The target was a GIY-YIG nuclease family protein from Alphaproteobacteria, with this sequence: MPRTFYVYILASGPCGWLYVGMTNDLIRRVSEHKEGMVPGYTAERGIHQLVWYETHQYVDQAILREKRIKRWLREWKFALVEKDNPRWLDLYGEAKVRLGPGSAS

Its site, formed from helices and neighboring loops, was paired with a 65-residue minibinder of three helices, which began as: NEDDADGVAEAYRQGQSAEELDRLERRMTRQFRRLLAEGQLPDEDIRNMRALIADVRRERRRKRQ

Here is the predicted structure of the unmutated complex.
Amino acid sequence: MPRTFYVYILASGPCGWLYVGMTNDLIRRVSEHKEGMVPGYTAERGIHQLVWYETHQYVDQAILREKRIKRWLREWKFALVEKDNPRWLDLYGEAKVRLGPGSAS
Amino acid sequence: NEDDADGVAEAYRQGQSAEELDRLERRMTRQFRRLLAEGQLPDEDIRNMRALIADVRRERRRKRQ
């Protein structure tokens, strides 16, 4: 089965605190954040809204992209989010429909 | 909708002073040059970053009148 890797951004709200991550199971990872199962920085700051993500075919490309985006000024991350999500909507619900258990196979 | 032409980040910048925008533009320009020198930006990111720097400059000029 081909594997899909995700680079994603969580936010505490529009132009709020940001977290950049990488995963092979976006829905599970975001649900863990939302349910308070990930202690530390994001839990302390209420960072659990999925505001942006992109797919990668290869894990090393996802890792490199994540590392690069983490170093960006927050203004670049804001622009990245706002390109396709100018209202900073939580994309988790639509991602569950699009990427649900059937789409991961 | 017709009222959503610009994002939340642009509205935030509209509330900043000319001095704050000048500092922001300088930081953005420095990091952009660094990222370009590293050769790791896709063309779309380059275009978007240039456009954003231009937006910050324009807003600073508007406030500096």

The target presented a nonpolar surface made of W72, L73, W76, F78, A79 and L80, along with the loop residues P14, C15, P86 and W88. Its charged side chains at the site were R65, R68, R71, E75, E82 and K83. All structures and binding changes came from a computational model, and none was measured. Each step was compared with the parent, meaning the best design up to that point.

Step 1 combined G7R and Q31P, and the predicted grip on the target loosened sharply. In the parent, Q31 on helix 2 hydrogen-bonded to the target's W76 and to the backbone of its R71 and L73, while resting against its W72 and L73. The binder's loop residue G7 only grazed target E82 and P86. The variant could not be placed reliably. Proline lacks the side-chain amide and disrupts helices, making it a plausible cause, although the edits were not separated.

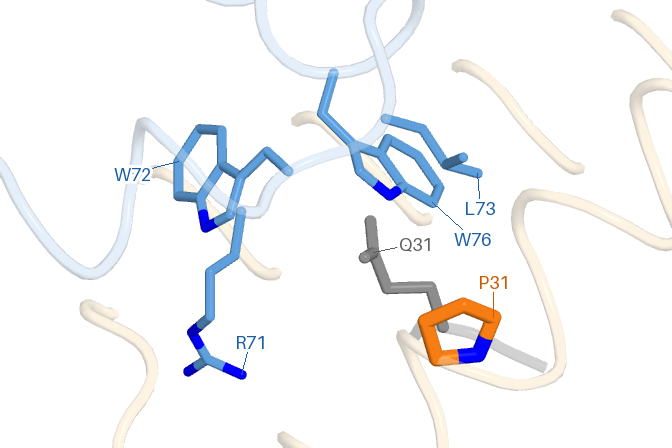
Q31P overlaid on the parent's pose, with the old side chain gray, the new one orange and target R71, W72, L73 and W76 blue. Only one of the repeated predictions is pictured each time, with dashes for its possible hydrogen bonds; the text follows the consensus of the predictions, so the two can differ.

Once Q31L, P42E and M49L were made in step 2, the binder was predicted to hold far more loosely than the parent, and no dependable pose emerged. Leucine suits a helix but cannot supply the hydrogen bonds of Q31. The other edits reshaped M49, which had lain against target W72 and W76 from helix 3, and put a charge in the loop near target R65. Any of them could have contributed.

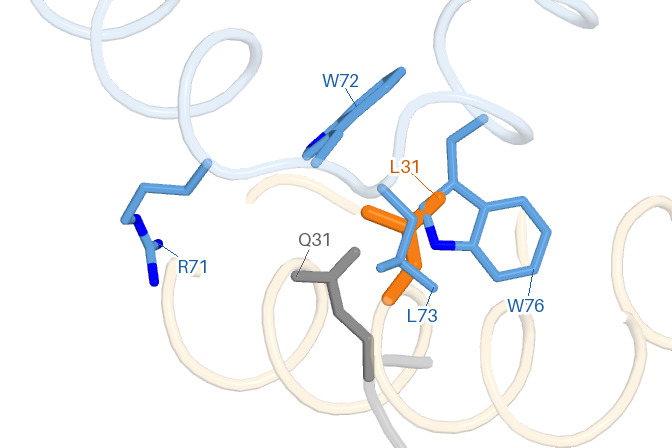
Q31L overlaid on the parent's pose, beside target R71, W72, L73 and W76.

For A9I, in step 3, the computed verdict was strongly unfavorable. A9 on helix 1 had sat against target F78, with a backbone hydrogen bond to target E82. Such a close approach probably left no room for a larger, branched side chain, though the variant's placement was too uncertain to show a clash.

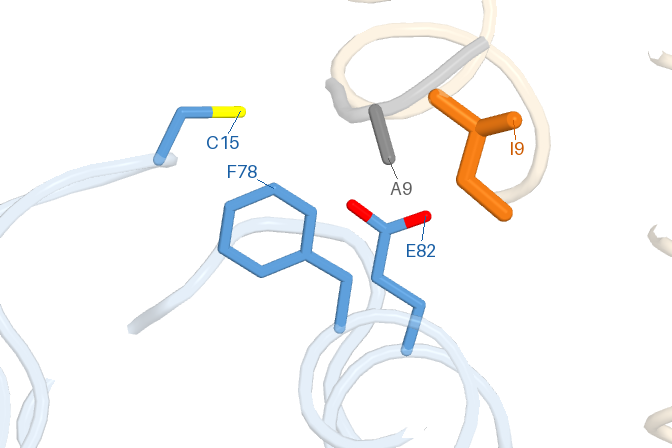
A9I with target C15, F78 and E82.

In step 4, the modelled grip of the E38Q variant loosened. E38 on helix 2 had formed a salt bridge with target R71, whereas glutamine kept no lasting contact. Because the two side chains are similar in size, the negative charge appeared to be what mattered.

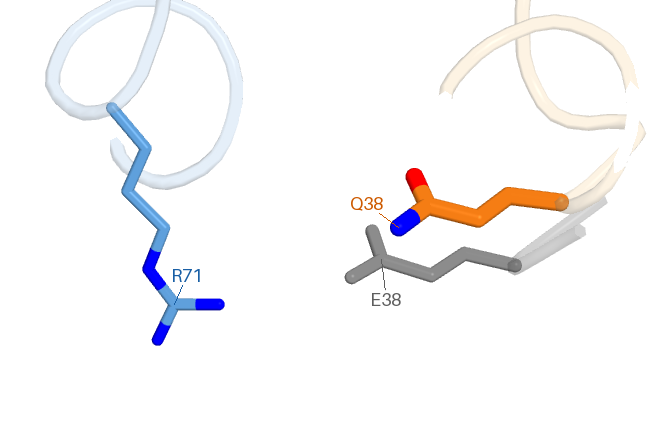
E38Q with target R71.

With F32D and L52M in step 5, the binder was expected to grip much more weakly than the parent. Both positions faced target W76, which F32 on helix 2 brushed and L52 on helix 3 pressed against. The variant had no well-defined pose. A carboxylate beside this nonpolar patch may have been costly, as may the more flexible methionine, but neither was tested alone.

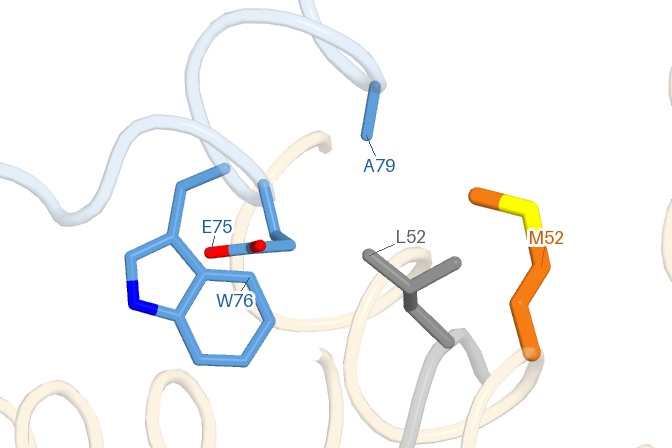
L52M overlaid on the parent's pose, near target E75, W76 and A79.

The predicted verdict on L24I, in step 6, was unfavorable. L24 on helix 2 had leaned on target E75, and the isoleucine variant could not be positioned with confidence. Isoleucine is as large and as nonpolar as leucine but branches nearer the backbone, which suggested that shape or helix preference counted here.

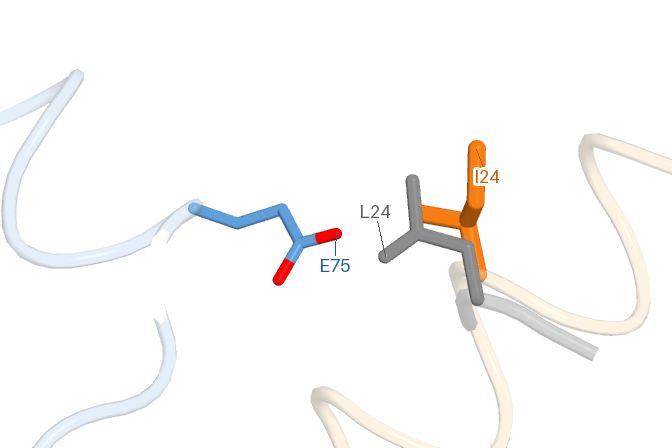
L24I with target E75.

Step 7 introduced P42T, and the computed grip tightened. This residue lay in the loop between helices 2 and 3, where proline and threonine alike only skimmed target R65. The contacts did not explain the gain, although removing the proline ring may have let the loop settle differently. P42T was carried forward as the first change to the parent.

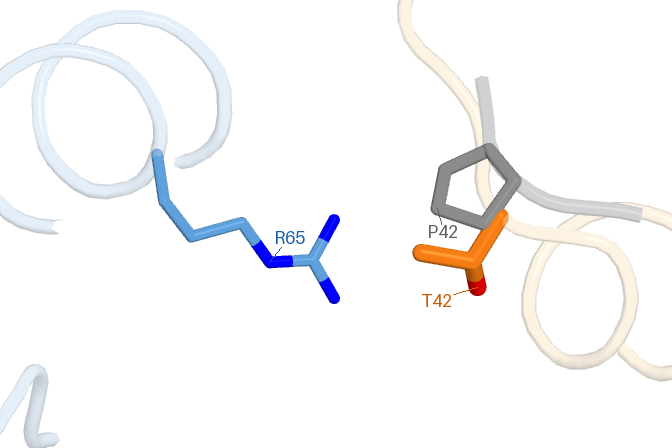
P42T with target R65.

After M28P in step 8, the binder was predicted to hold far more loosely than the parent. M28 had packed against target W76 from the middle of helix 2, and the variant gave no trustworthy pose. Proline probably both removed that packing and distorted the helix one turn before the binder's Q31.

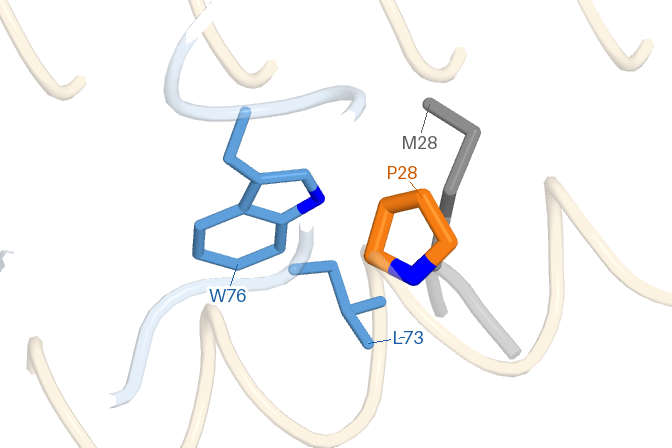
M28P with target L73 and W76.

For D6F and Q40A, in step 9, the modelled verdict was favorable. In the binder's N-terminal loop, D6 had made no stable contact, while phenylalanine lightly met target P86. In the loop after helix 2, alanine gave up the hydrogen bond from Q40 to target R68 but still packed against that residue. The bond thus appeared dispensable, although the gain could not be assigned to either edit. Both joined the parent.

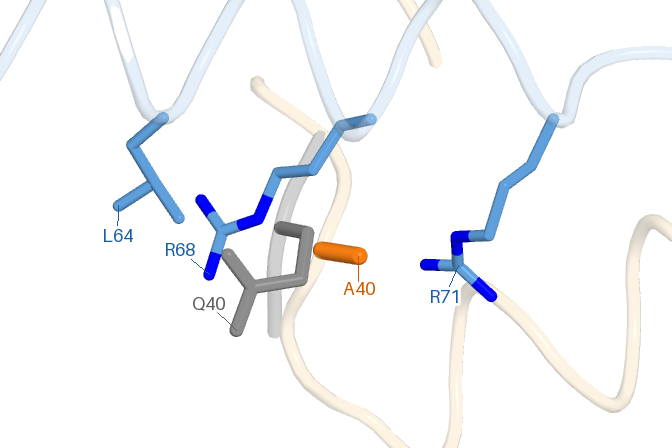
Q40A with target L64, R68 and R71.

Step 10 paired F6V with E44P, and the predicted grip neither tightened nor loosened. Valine lost the light touch on target P86. Proline, near the start of helix 3, lost the packing and salt bridge that E44 had made with target K83, while the binder's R27 gained contact with target L73. Either the lost contacts were worth little or other changes offset them. Proline is also generally easier to accommodate in a helix's first turn than in its middle. The parent was retained.

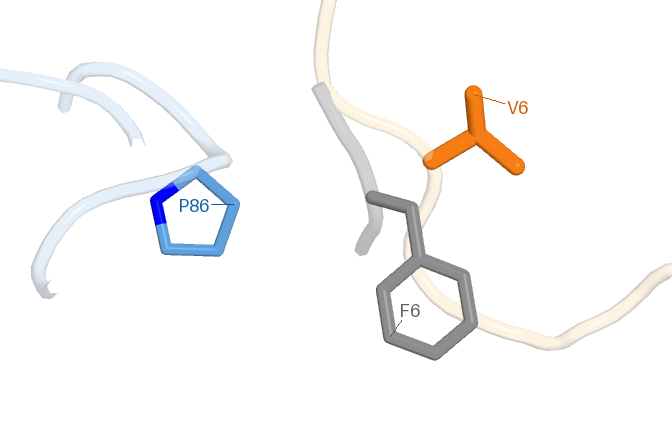
F6V with target P86.

Once L41F and E44D were made in step 11, the binder was expected to grip far more loosely than the parent. Loop residue 41 still lay against target W72. Aspartate kept the salt bridge to target K83 but not the packing, and the binder's Y12 lost contact with target C15. Since step 10 had tolerated losing the K83 contacts altogether, the bulkier ring beside W72 was the likelier cause, though this remained an inference.

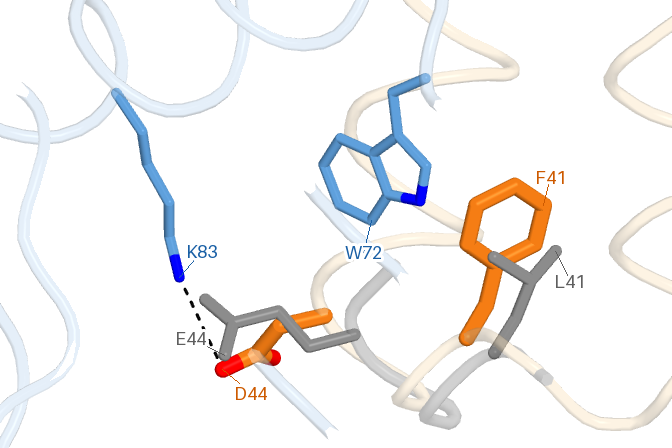
E44D and L41F with target W72 and K83.

The computed verdict on F6D and D55E, in step 12, was neutral, and neither edit was kept. Restoring aspartate at position 6 removed the glancing contact with target P86, while residue 55 on helix 3 had no regular partner on the target in either form. Together with step 10, this suggested that F6 added little and that Q40A may have mattered more in step 9, although no variant isolated it.

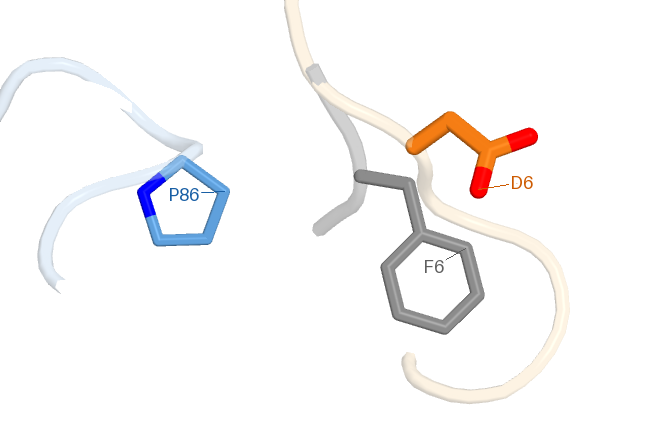
F6D with target P86.

In step 13, the variant carrying A5E, G7S and E38A had a much looser predicted grip. In the N-terminal loop, marginal contacts became more definite, as E5 packed against target P86 and S7 hydrogen-bonded to target E82. However, alanine at 38 lost the salt bridge to target R71, and the binder's L41 came away from target W72. The binder's R34 also no longer sat near the like charge of R71, but that did not compensate. Losing the bridge agreed with step 4, though it may not have accounted for the whole decline.

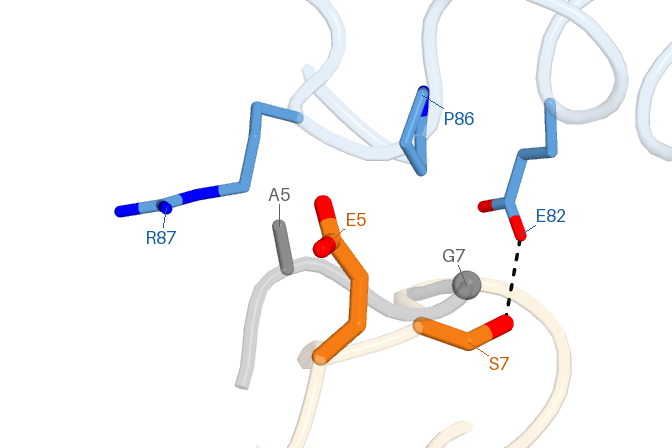
G7S and A5E with target E82, P86 and R87.

With Q16Y, E25L and N48R in step 14, the binder was predicted to grip far more tightly than the parent. On helix 3, N48 had rested on target K83, whereas arginine lay across target A79 and L80, despite approaching the positive charge of target R65. The loop residue Y16 made a faint new contact with target E75, and position 25 on helix 2 still had no consistent contact. The binder's R27 and M28 also gained packing against target L73. Broader coverage of the nonpolar surface, partly by arginine's long aliphatic stem, was a reasonable explanation, but the credit belonged to the group. All three edits were carried forward.

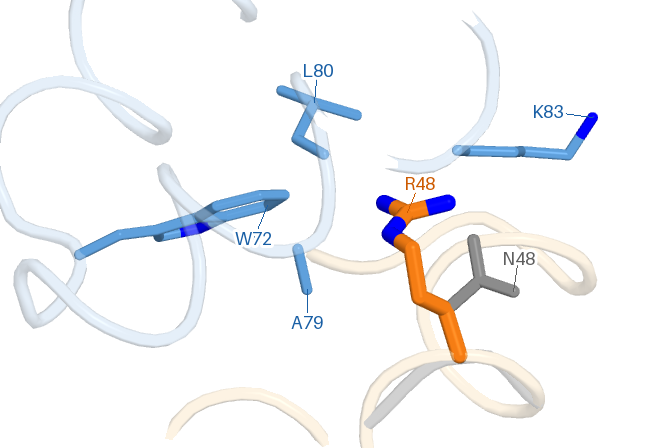
N48R with target W72, A79, L80 and K83.

For D3W, Q31F and L35W, in step 15, the modelled verdict was strongly unfavorable, and the pose was uncertain. D3, near the binder's N-terminus, had not engaged the target steadily, and L35 on helix 2 only brushed target R71 and W72 in this parent. Phenylalanine could not reproduce the hydrogen bonds of Q31, and two large rings a turn apart may also have crowded that surface.

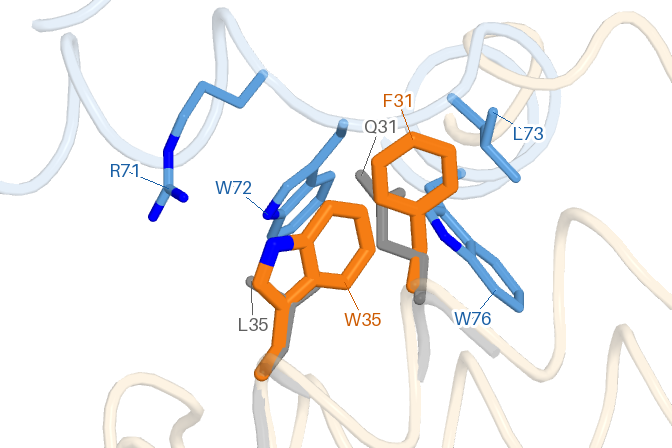
Q31F and L35W overlaid on the parent's pose, beside target R71, W72, L73 and W76.

In step 16, the computed grip of the D45S variant loosened greatly. D45 on helix 3 had formed a salt bridge with target R65 and packed against target W72. With serine, the binder adopted a different pose in which this residue merely grazed target A79. The aspartate therefore seemed to help fix the binder's orientation, perhaps also by easing repulsion between the binder's R48 and target R65.

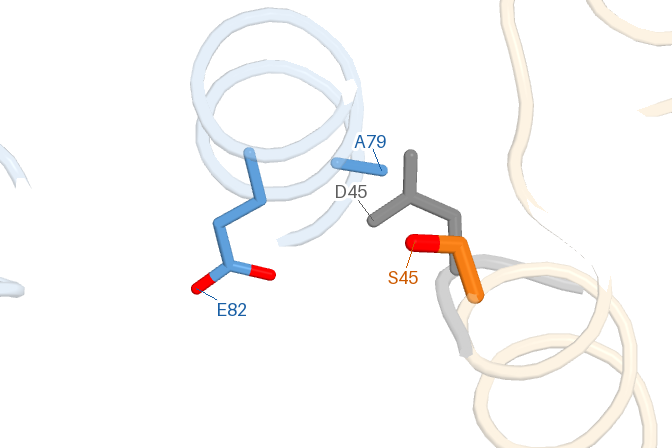
D45S with the parent overlaid on the variant's pose, near target A79 and E82.

Once T29E and Q31I were made in step 17, the binder was expected to hold far more loosely than the parent, and it could not be placed with certainty. Both residues lay on helix 2, where T29 had no persistent target contact. Isoleucine, like proline, leucine and phenylalanine before it, could not form the side-chain hydrogen bonds of Q31. The shared outcome implicated that loss, although every replacement of Q31 had come with other edits.

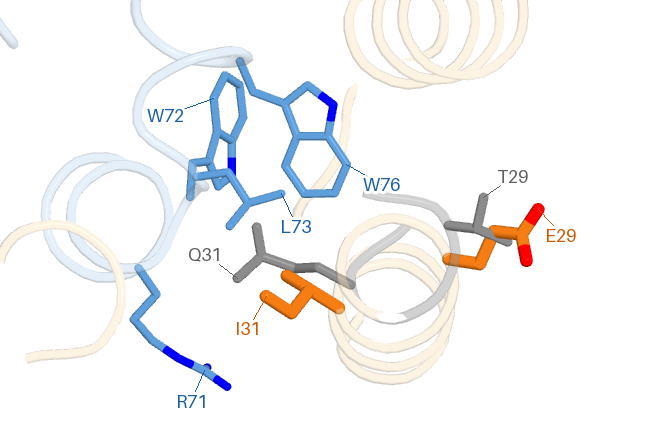
Q31I and T29E with target R71, W72, L73 and W76.

The best design overall came from step 14 and carried D6F, Q16Y, E25L, Q40A, P42T and N48R. Its interface was modelled with confidence, and its predicted binding was far better than that of the starting design. Its sequence was: NEDDAFGVAEAYRQGYSAEELDRLLRRMTRQFRRLLAEGALTDEDIRRMRALIADVRRERRRKRQ

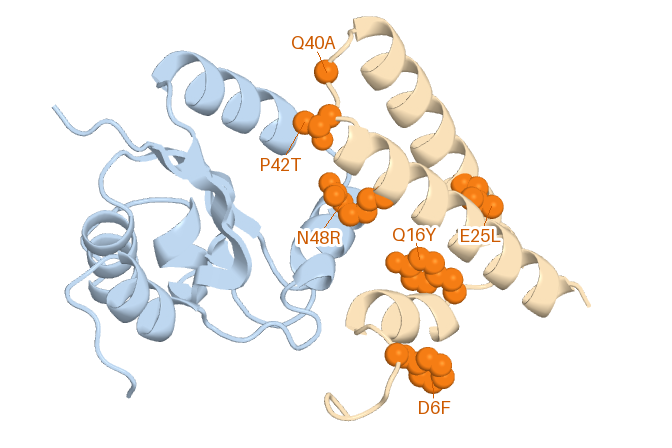
The whole final complex, with the target pale blue, the binder pale orange and the side chains that differ from the start as orange spheres.

Taken together, the predictions favored a binder that covered the target's W72, L73 and W76 with nonpolar side chains, supplied by M28, L41, M49, L52 and I53. Within that patch they favored glutamine at binder position 31, whose amide could bond to the target's backbone and W76. Acidic residues at binder positions 38 and 45 matched target R71 and R65, whereas the bridge from E44 to target K83 appeared less important. On helix 1, V8 fitted against target P14, C15 and W88, and a small residue at 9 suited target F78. Leucine was preferred to isoleucine at 24. The favored binder also had threonine at 42 and, as parts of combined edits, alanine at 40 and a long side chain at 48 reaching target A79 and L80.

The predictions argued against proline within helix 2, nonpolar replacements for Q31, added bulk at 9 and possibly at 41, and loss of negative charge at 38 or 45. Even edits that looked conservative, such as L24I and E38Q, weakened the computed binding.